A protein surface that mixes exposed backbone, greasy side chains and acidic groups poses several chemical problems at once. A binder must satisfy the hydrogen-bonding groups, cover the nonpolar ones and accommodate the charges, all from a single fold. The site considered here, on an ester cyclase from Bacteroidota, is such a surface, and the binder is a miniprotein of 85 residues. All structures and binding effects described below come from computation, not measurement.

The target sequence is: MPNLEQTLVYKWLNEVWNKGNIDIAESLMHENATRHGLGDIDSNLPGPEGFRTFYANFKKDFTNIDIQMEDAIKEDGIEAVRCTVHALHIPTNKEVNFSGICWAKCEHGKIKEAWNSFDFLKMYQQIGLLKLSESV

The starting binder sequence is: GLTVEVIINNLSESEIGLELLALLQILKNGISADNVKFRVDDEDIKPETKKTFNKYIKSAKKKYKDPEVQKLLSSLDEVFKRQIQ

Here is the predicted structure of the unmutated complex.
């Protein structure tokens, strides 16, 4: 069976987020790679340069980041990794735990385009900055 | 009816972007933007927070081209402007 650790997306998530090795981005991501679903609407520069901006901004608010990769599929240069993110939200000192999927097109051993679907609603509910309530 | 309360004090730029994604998720599930309440917890809202939110809504309209998402963003923009004067 193809295993989780053999996917490029696993290596990306583990090296960049768990180990903090952002410098590997140039070797794992195409220079013009695009990304979706991470809320970096204002600065959507492609490639490692754009990702470094998102990465730096996210780490201003979150520390102790630990991504547990749960499962993966891989076929014809497409990879999908299901994972759970654990972190500490610095401004509120609250722990977060939320899941998501990263779906990526990979070419020549590098990520060319990624679609991220993470449960940021759960994240903000855990932090206490977003609340759902039944009215009336 | 479900009400969505959002506390917006002292949000960084990255947090506003992620929170917008969370709000869009809620609205796509059928909750009306009129049921979204923006709150400022324990402080007066900062002018830079208003400016940043308005900038992100404008940028999101440029990025997300789905007409349904465009309508949701416009509705959210109107609610924000009405509540956050």
């Amino acid at each position: 069976m193809p295993n989780l650790e053999q996917t490029l997306v696993y290596k990306w998530l583990n090296e960049v987020w768990n180990k903090g090795n952002i410098d590997i981005a140039e070797s794992l991501m195409h220079e013009n790679a695009t990304r979706h679903g991470l809320g970096d609407i204002d600065s959507n520069l492609p490639g490692p340069e754009g990702f470094r901006t998102f990465y730096a901004n996210f780490k201003k608010d979150f520390t102790n980041i630990d991504i547990q990769m749960e499962d993966a599929i891989k076929e014809d240069g497409i990879e999908a990794v299901r994972c759970t993110v654990h972190a500490l939200h610095i401004p509120t000192n609250k722990e977060v735990n939320f899941s998501g999927i990263c779906w990526a097109k990979c070419e020549h051993g590098k990520i060319k385009e990624a679609w991220n679907s993470f449960d940021f609603l759960k994240m903000y509910q855990q932090i206490g900055l977003l609340k759902l309530s039944e009215s009336v | 009816g479900l009400t969505v309360e959002v506390i917006i004090n002292n949000l960084s730029e990255s947090e506003i972007g992620l929170e917008l994604l969370a709000l869009l998720q809620i609205l796509k599930n059928g909750i009306s933007a009129d049921n979204v309440k923006f709150r400022v917890d324990d402080e007066d809202i900062k002018p830079e927070t208003k400016k940043t939110f308005n900038k992100y809504i404008k940028s999101a309209k440029k990025k997300y081209k789905d007409p349904e998402v465009q309508k949701l963003l416009s509705s959210l923009d109107e609610v924000f402007k009405r509540q956050i004067q």

The binder's first strand pairs with target residues Leu129 to Ser135. Its first helix lies against the target's Phe58, Phe120, Leu121 and Tyr124, and its second helix covers a target loop at Ile41. Each candidate is compared with the parent sequence, the best design so far.

The first candidate changes Val4 to Thr. Within the binder, this substitution decreases the predicted affinity for the target. Threonine keeps valine's branched shape and its packing against target Leu130 and Leu132 along the paired strands. Farther away, binder Ser14 loses hydrogen bonds to target Asn57 and Asp61. The local contacts alone do not explain the decline.

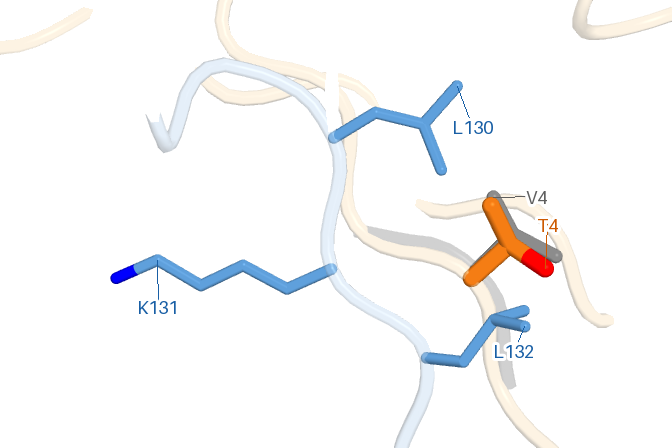
Val4 to Thr beside target Leu130, Lys131 and Leu132, with the old side chain gray, the new one orange and target residues blue. Only one of the repeated predictions is pictured each time, with dashes for its possible hydrogen bonds; some don't hold up in repeat predictions, and the text doesn't count them.

As a result of changing Val4 to Pro, a great deal of predicted affinity is lost, and the binder cannot be placed reliably. Proline lacks an amide hydrogen and restricts the backbone, so it probably distorts the strand that pairs with the target.

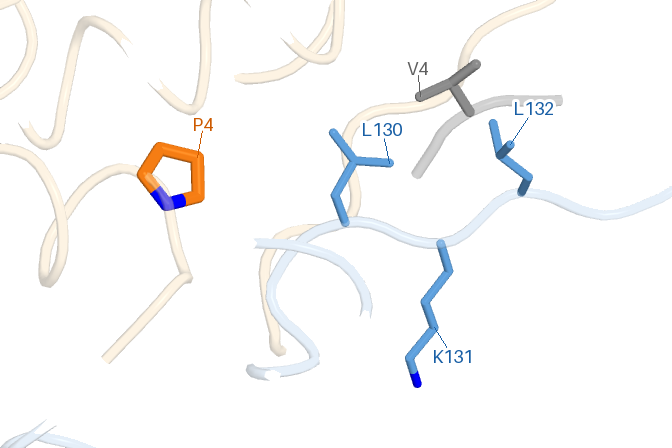
Val4 to Pro, laid onto the parent's pose, beside target Leu130, Lys131 and Leu132.

According to the prediction, Val4 to Asp makes the binder no better or worse at holding the target. Aspartate finds no lasting partner, and binder Glu5 and Ile7 lose their backbone pairing. Binder Val6 and Ile26 now reach target Leu132, which may compensate. Valine stays, although its packing appears dispensable.

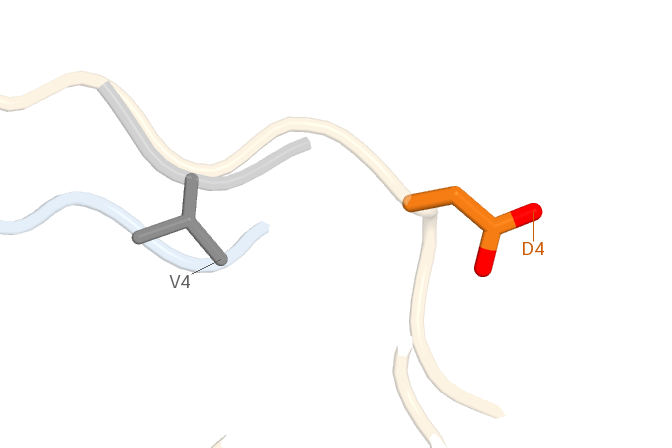
Val4 to Asp, with the parent laid onto the new pose and no target residue close enough to draw.

For the binder in complex with the target, Lys63 to Arg is predicted to be an affinity-neutral change. Both side chains, in the second helix, rest on target Ile41. The salt bridge to target Asp40 gives way to hydrogen bonds with the backbone of Arg35 and Asp40, apparently an even exchange.

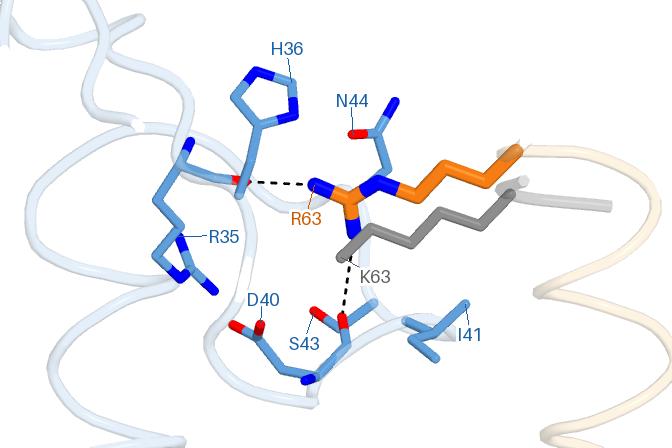
Lys63 to Arg near target Arg35, Asp40 and Ile41.

Within the binder's first helix, Leu18 to Met increases the predicted affinity. Methionine retains the target's Phe58, Phe120 and Tyr124, gives up Leu38 and reaches Met123, while binder Ala22 settles against target Phe120. An unbranched, flexible chain may fit among these rings more easily than a forked one. This candidate becomes the parent sequence.

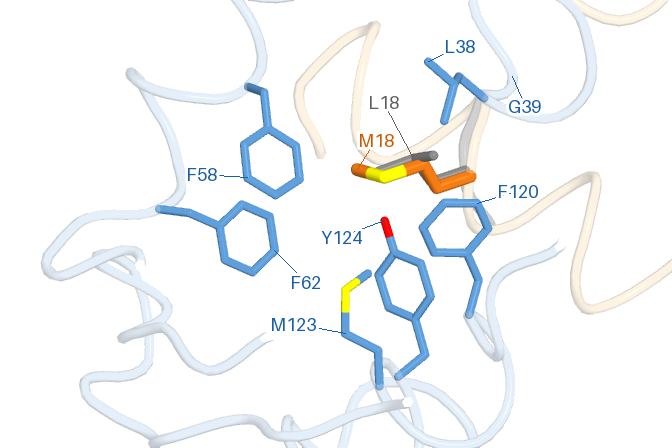
Leu18 to Met among target Leu38, Phe58, Phe120, Met123 and Tyr124.

As a result of changing Ala60 to Arg, predicted affinity is neither gained nor lost. Alanine only grazes target Ile41, whereas arginine extends from the second helix to hydrogen-bond with the backbone of target Gly39. Binder Lys55 meanwhile loses its salt bridge to target Asp42, perhaps cancelling any benefit.

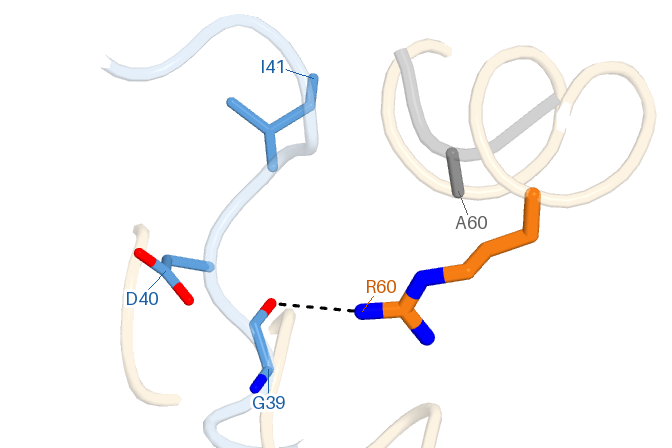
Ala60 to Arg beside target Gly39, Asp40 and Ile41.

According to the prediction, Val6 to Glu makes the binder much worse at holding the target, with no dependable bound arrangement. Valine favors strand geometry and lies against target Leu130. A carboxylate in that nonpolar setting would probably shed water without finding a partner.

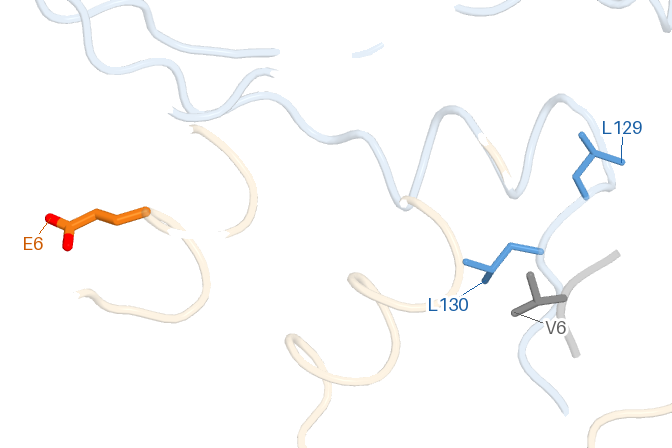
Val6 to Glu, laid onto the parent's pose, beside target Leu129 and Leu130.

The next candidate combines Ala22 to Leu with Lys63 to Trp, and is predicted to be strongly affinity-reducing. In the parent, Ala22 fits against target Phe120 and Leu121, and Lys63 lies on target Ile41. Both replacements add bulk, but no trustworthy complex emerges to show which, if either, causes crowding.

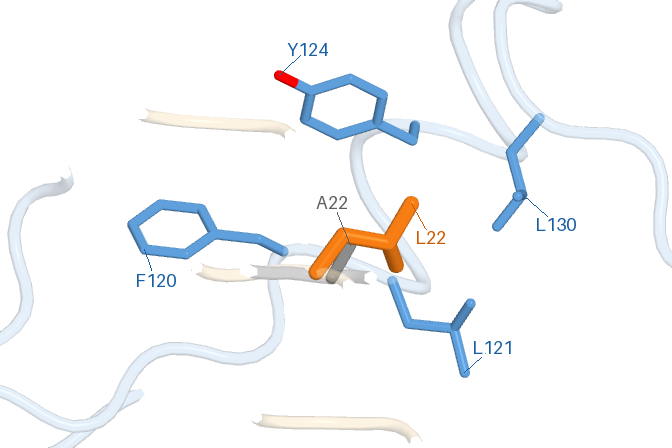
Ala22 to Leu near target Phe120, Leu121, Tyr124 and Leu130.

Within the binder, Glu19 to Asp decreases the predicted affinity. Glutamate packs against target Tyr124, and aspartate keeps that contact while adding hydrogen bonds to the same residue. Binder Ala22, however, loses target Leu121. The shorter side chain holds its charge nearer the backbone and is a poorer helix former, which may outweigh the new bonds.

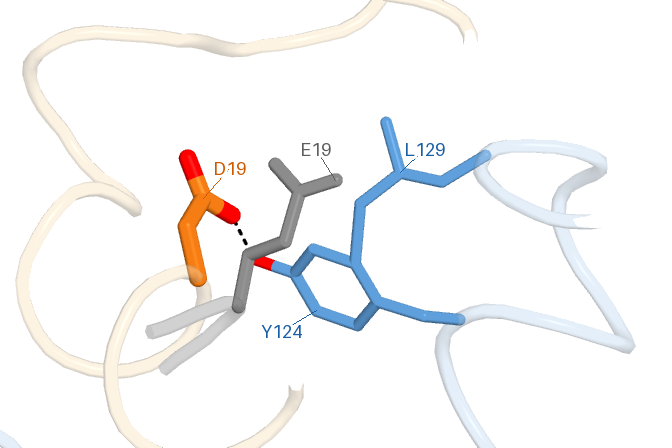
Glu19 to Asp beside target Tyr124 and Leu129.

As a result of changing Glu15 to Leu and Ala22 to Leu together, predicted affinity is essentially unchanged. Leu15 removes a like-charge approach to target Asp61 and touches Phe62, but forfeits the hydrogen bond to His89. Leu22 trades target Phe120 for Tyr124 while keeping Leu121. Leucine can evidently fit at position 22, which casts suspicion on Trp63 in the earlier pair without proving it responsible.

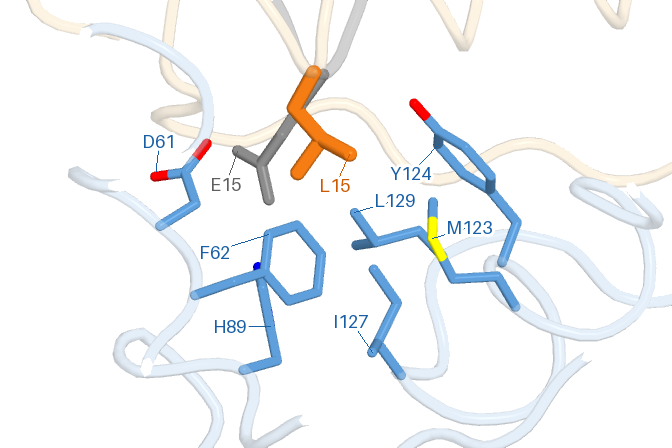
Glu15 to Leu near target Asp61, Phe62, His89 and Tyr124.

According to the prediction, Met18 to Gln makes the binder better at holding the target. Glutamine keeps target Phe58 and Phe120 but releases Met123 and Tyr124, and binder Ser14 gains contact with target Phe54. The contacts offer no clear reason for the gain, though glutamine shares methionine's slender shape and its amide may suit a partly solvated position. This candidate becomes the parent sequence.

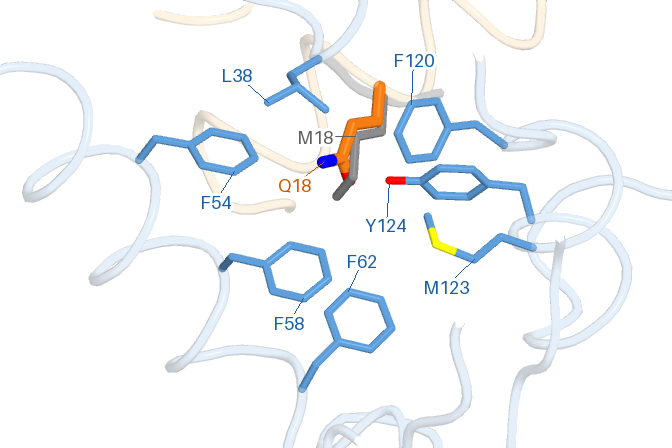
Met18 to Gln among target Phe58, Phe120, Met123 and Tyr124.

For the binder in complex with the target, Lys55 to Phe is predicted to be a strongly affinity-reducing change. Both residues pack on target Ile41, and binder Ser14 loses target Phe54, which hardly accounts for so large an effect. Removing a positive charge near the target's acidic loop may contribute.

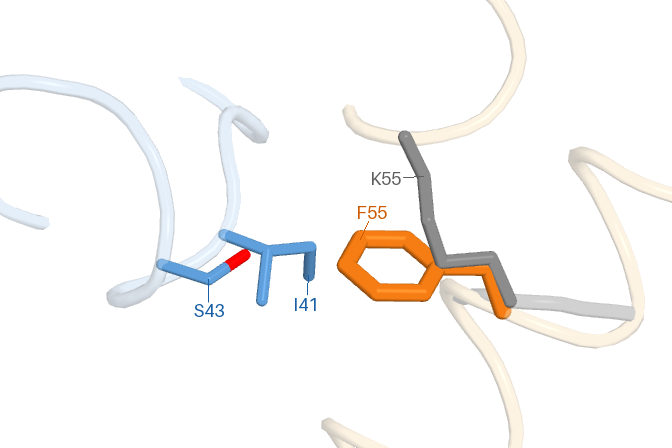
Lys55 to Phe beside target Ile41 and Ser43.

Within the binder, Glu19 to Leu combined with Leu21 to Asn greatly decreases the predicted affinity. Position 19 still packs on target Tyr124. Asn21 keeps target Phe120 and hydrogen-bonds to the backbone of Gly37, but abandons leucine's packing across Gly37, Leu38 and Gly39. That lost nonpolar cover is a plausible cause, although the substitutions are not separated.

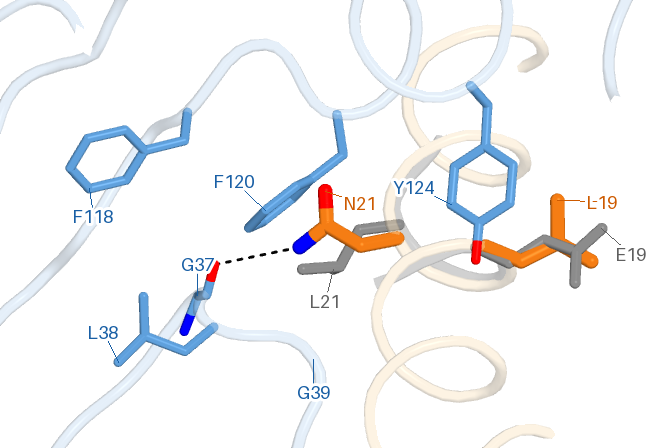
Leu21 to Asn and Glu19 to Leu near target Gly37, Leu38, Gly39, Phe120 and Tyr124.

As a result of changing Glu15 to Ala and Gln18 to Phe, much predicted affinity is lost. Ala15 retains its backbone hydrogen bond to target Tyr124 but loses Asp61 and His89. Phe18 spreads its contacts to target Leu38, Phe54, Met123 and Tyr124, while binder Lys55 and Ser59 leave target Ile41. The rigid ring may prop the partners apart, or the missing glutamate may matter. Wider contact at one position does not guarantee a better overall fit.

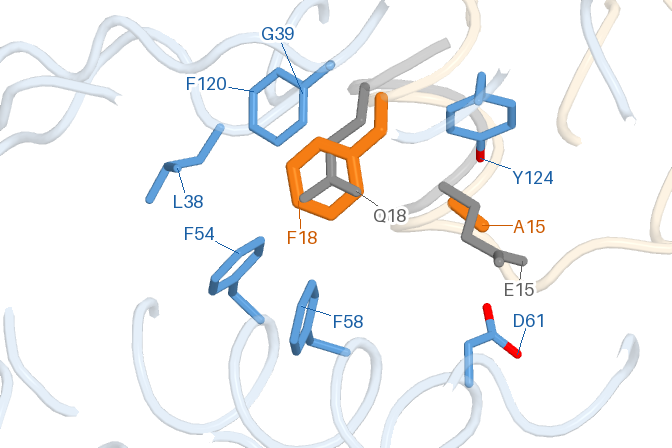
Gln18 to Phe and Glu15 to Ala near target Phe54, Phe58, Asp61, Phe120 and Tyr124.

According to the prediction, Glu19 to Leu together with Ile26 to Val makes the binder far better at holding the target. Leu19 offers target Tyr124 a nonpolar partner in place of an acid, and the smaller Val26 keeps target Leu121 while releasing Leu130. Binder Gln18 shifts from target Phe58 to Met123, and binder Arg39 no longer sits close to the like charge of target Lys131. Neither substitution can be credited alone, but the result makes Asn21 the likelier liability in the earlier Leu19 candidate. Both substitutions enter the parent sequence.

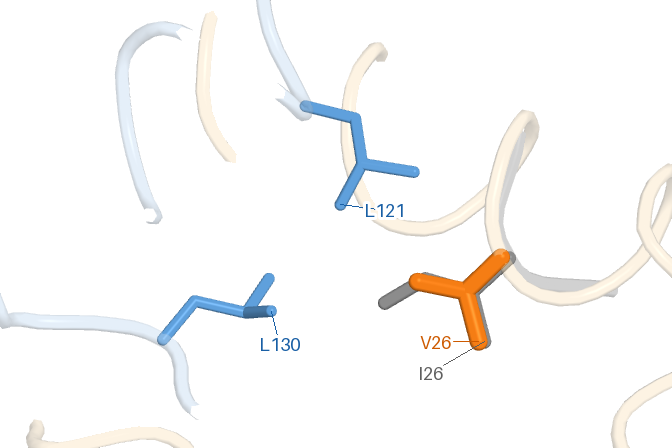
Ile26 to Val beside target Leu121 and Leu130.

For the binder in complex with the target, Ala22 to Ser is predicted to be an affinity-reducing change. Serine hydrogen-bonds to the backbone of target Phe120 and Leu121 but no longer packs on Phe120, and binder Gln18 loses target Met123. The new bonds may not repay the cost of removing water from a hydroxyl in these greasy surroundings.

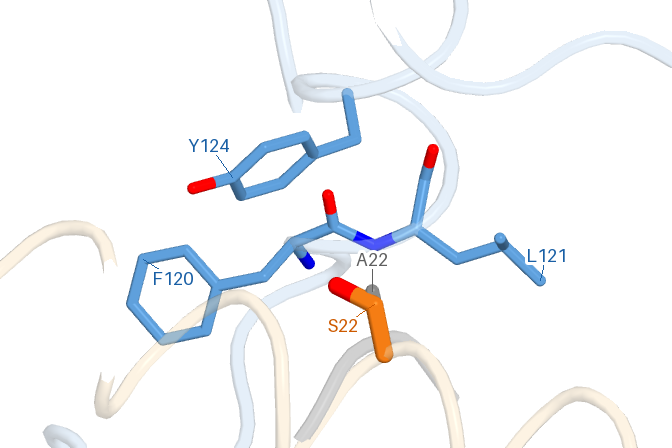
Ala22 to Ser beside target Phe120, Leu121 and Tyr124.

Within the binder, Ser14 to Leu combined with Leu19 to Ala decreases the predicted affinity. Leu14 touches a broader patch, including target Gly39, Asn57 and Phe58, but cannot make serine's hydrogen bond to Asp61. Ala19 scarcely reaches target Tyr124, and binder Leu21 slips off target Leu38 and Gly39. Either substitution could be responsible.

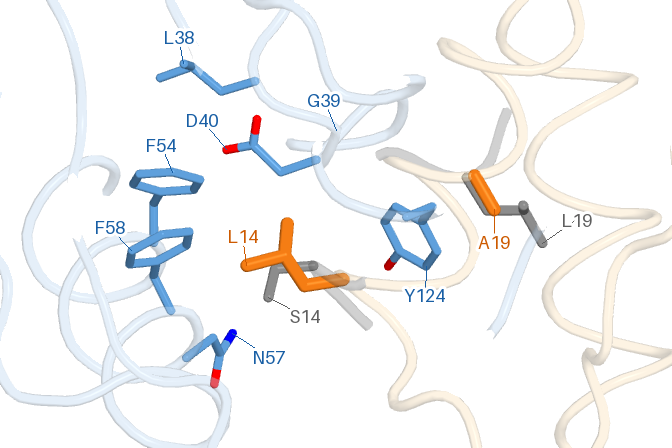
Ser14 to Leu and Leu19 to Ala near target Gly39, Phe54, Asn57, Phe58 and Tyr124.

As a result of changing Val4 to Thr in the present parent, predicted affinity is neither gained nor lost. Threonine again preserves the packing on target Leu130 and Leu132, and valine is retained. The same substitution was unfavorable in the starting binder, so its effect appears to depend on the surrounding sequence.

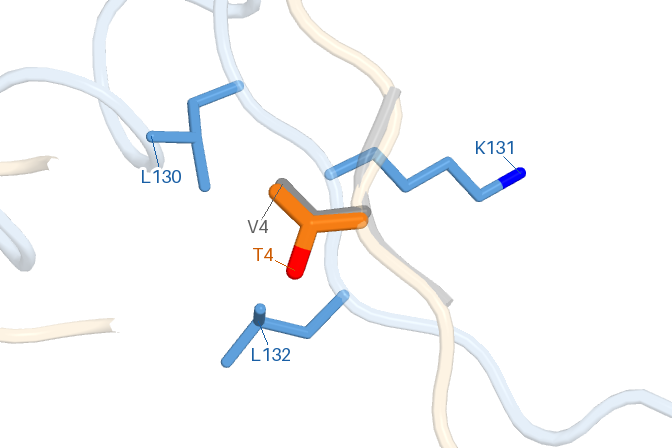
Val4 to Thr beside target Leu130, Lys131 and Leu132.

The best design overall carries Leu18 to Gln, Glu19 to Leu and Ile26 to Val. Its interface is modelled with confidence, and its predicted binding is far better than that of the starting binder.

Its sequence is: GLTVEVIINNLSESEIGQLLLALLQVLKNGISADNVKFRVDDEDIKPETKKTFNKYIKSAKKKYKDPEVQKLLSSLDEVFKRQIQ

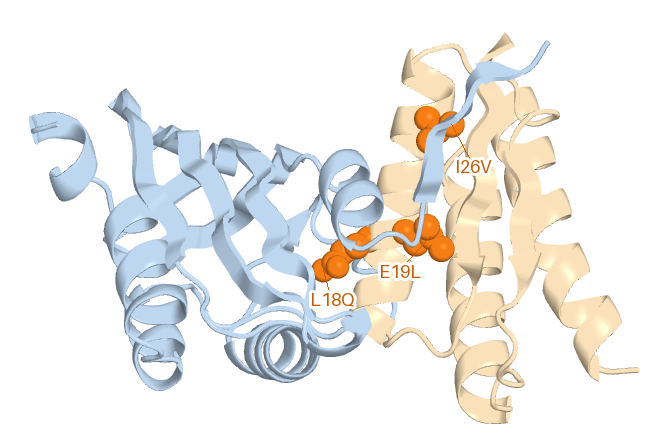
The whole final complex, with the target pale blue, the binder pale orange and the side chains that differ from the start as orange spheres.

For this target, the predictions favor a binder strand paired with target Leu129 to Ser135, with a nonpolar Val6 against Leu130. Position 4 tolerates some polarity, but proline there and glutamate at position 6 should be avoided.

In the binder's first helix, they favor glutamine at position 18, near target Phe120 and Met123, over methionine or leucine. They also favor Leu19 on target Tyr124 together with Val26 on Leu121, a combination supported only as a pair. Position 22 does better with alanine than serine, and aspartate is a poor choice at 19. Leu21 over the target's glycine-rich loop and Ser14 bonded to target Asp61 seem worth keeping, and Phe18 worth avoiding, though that evidence comes from double substitutions.

In the second helix, the predictions favor lysine over phenylalanine at position 55, beside target Ile41, and give no reward for arginine at 60 or 63. Across the site they favor a close fit of modest side chains, while extra bulk or added hydrogen bonds alone bring no predicted gain.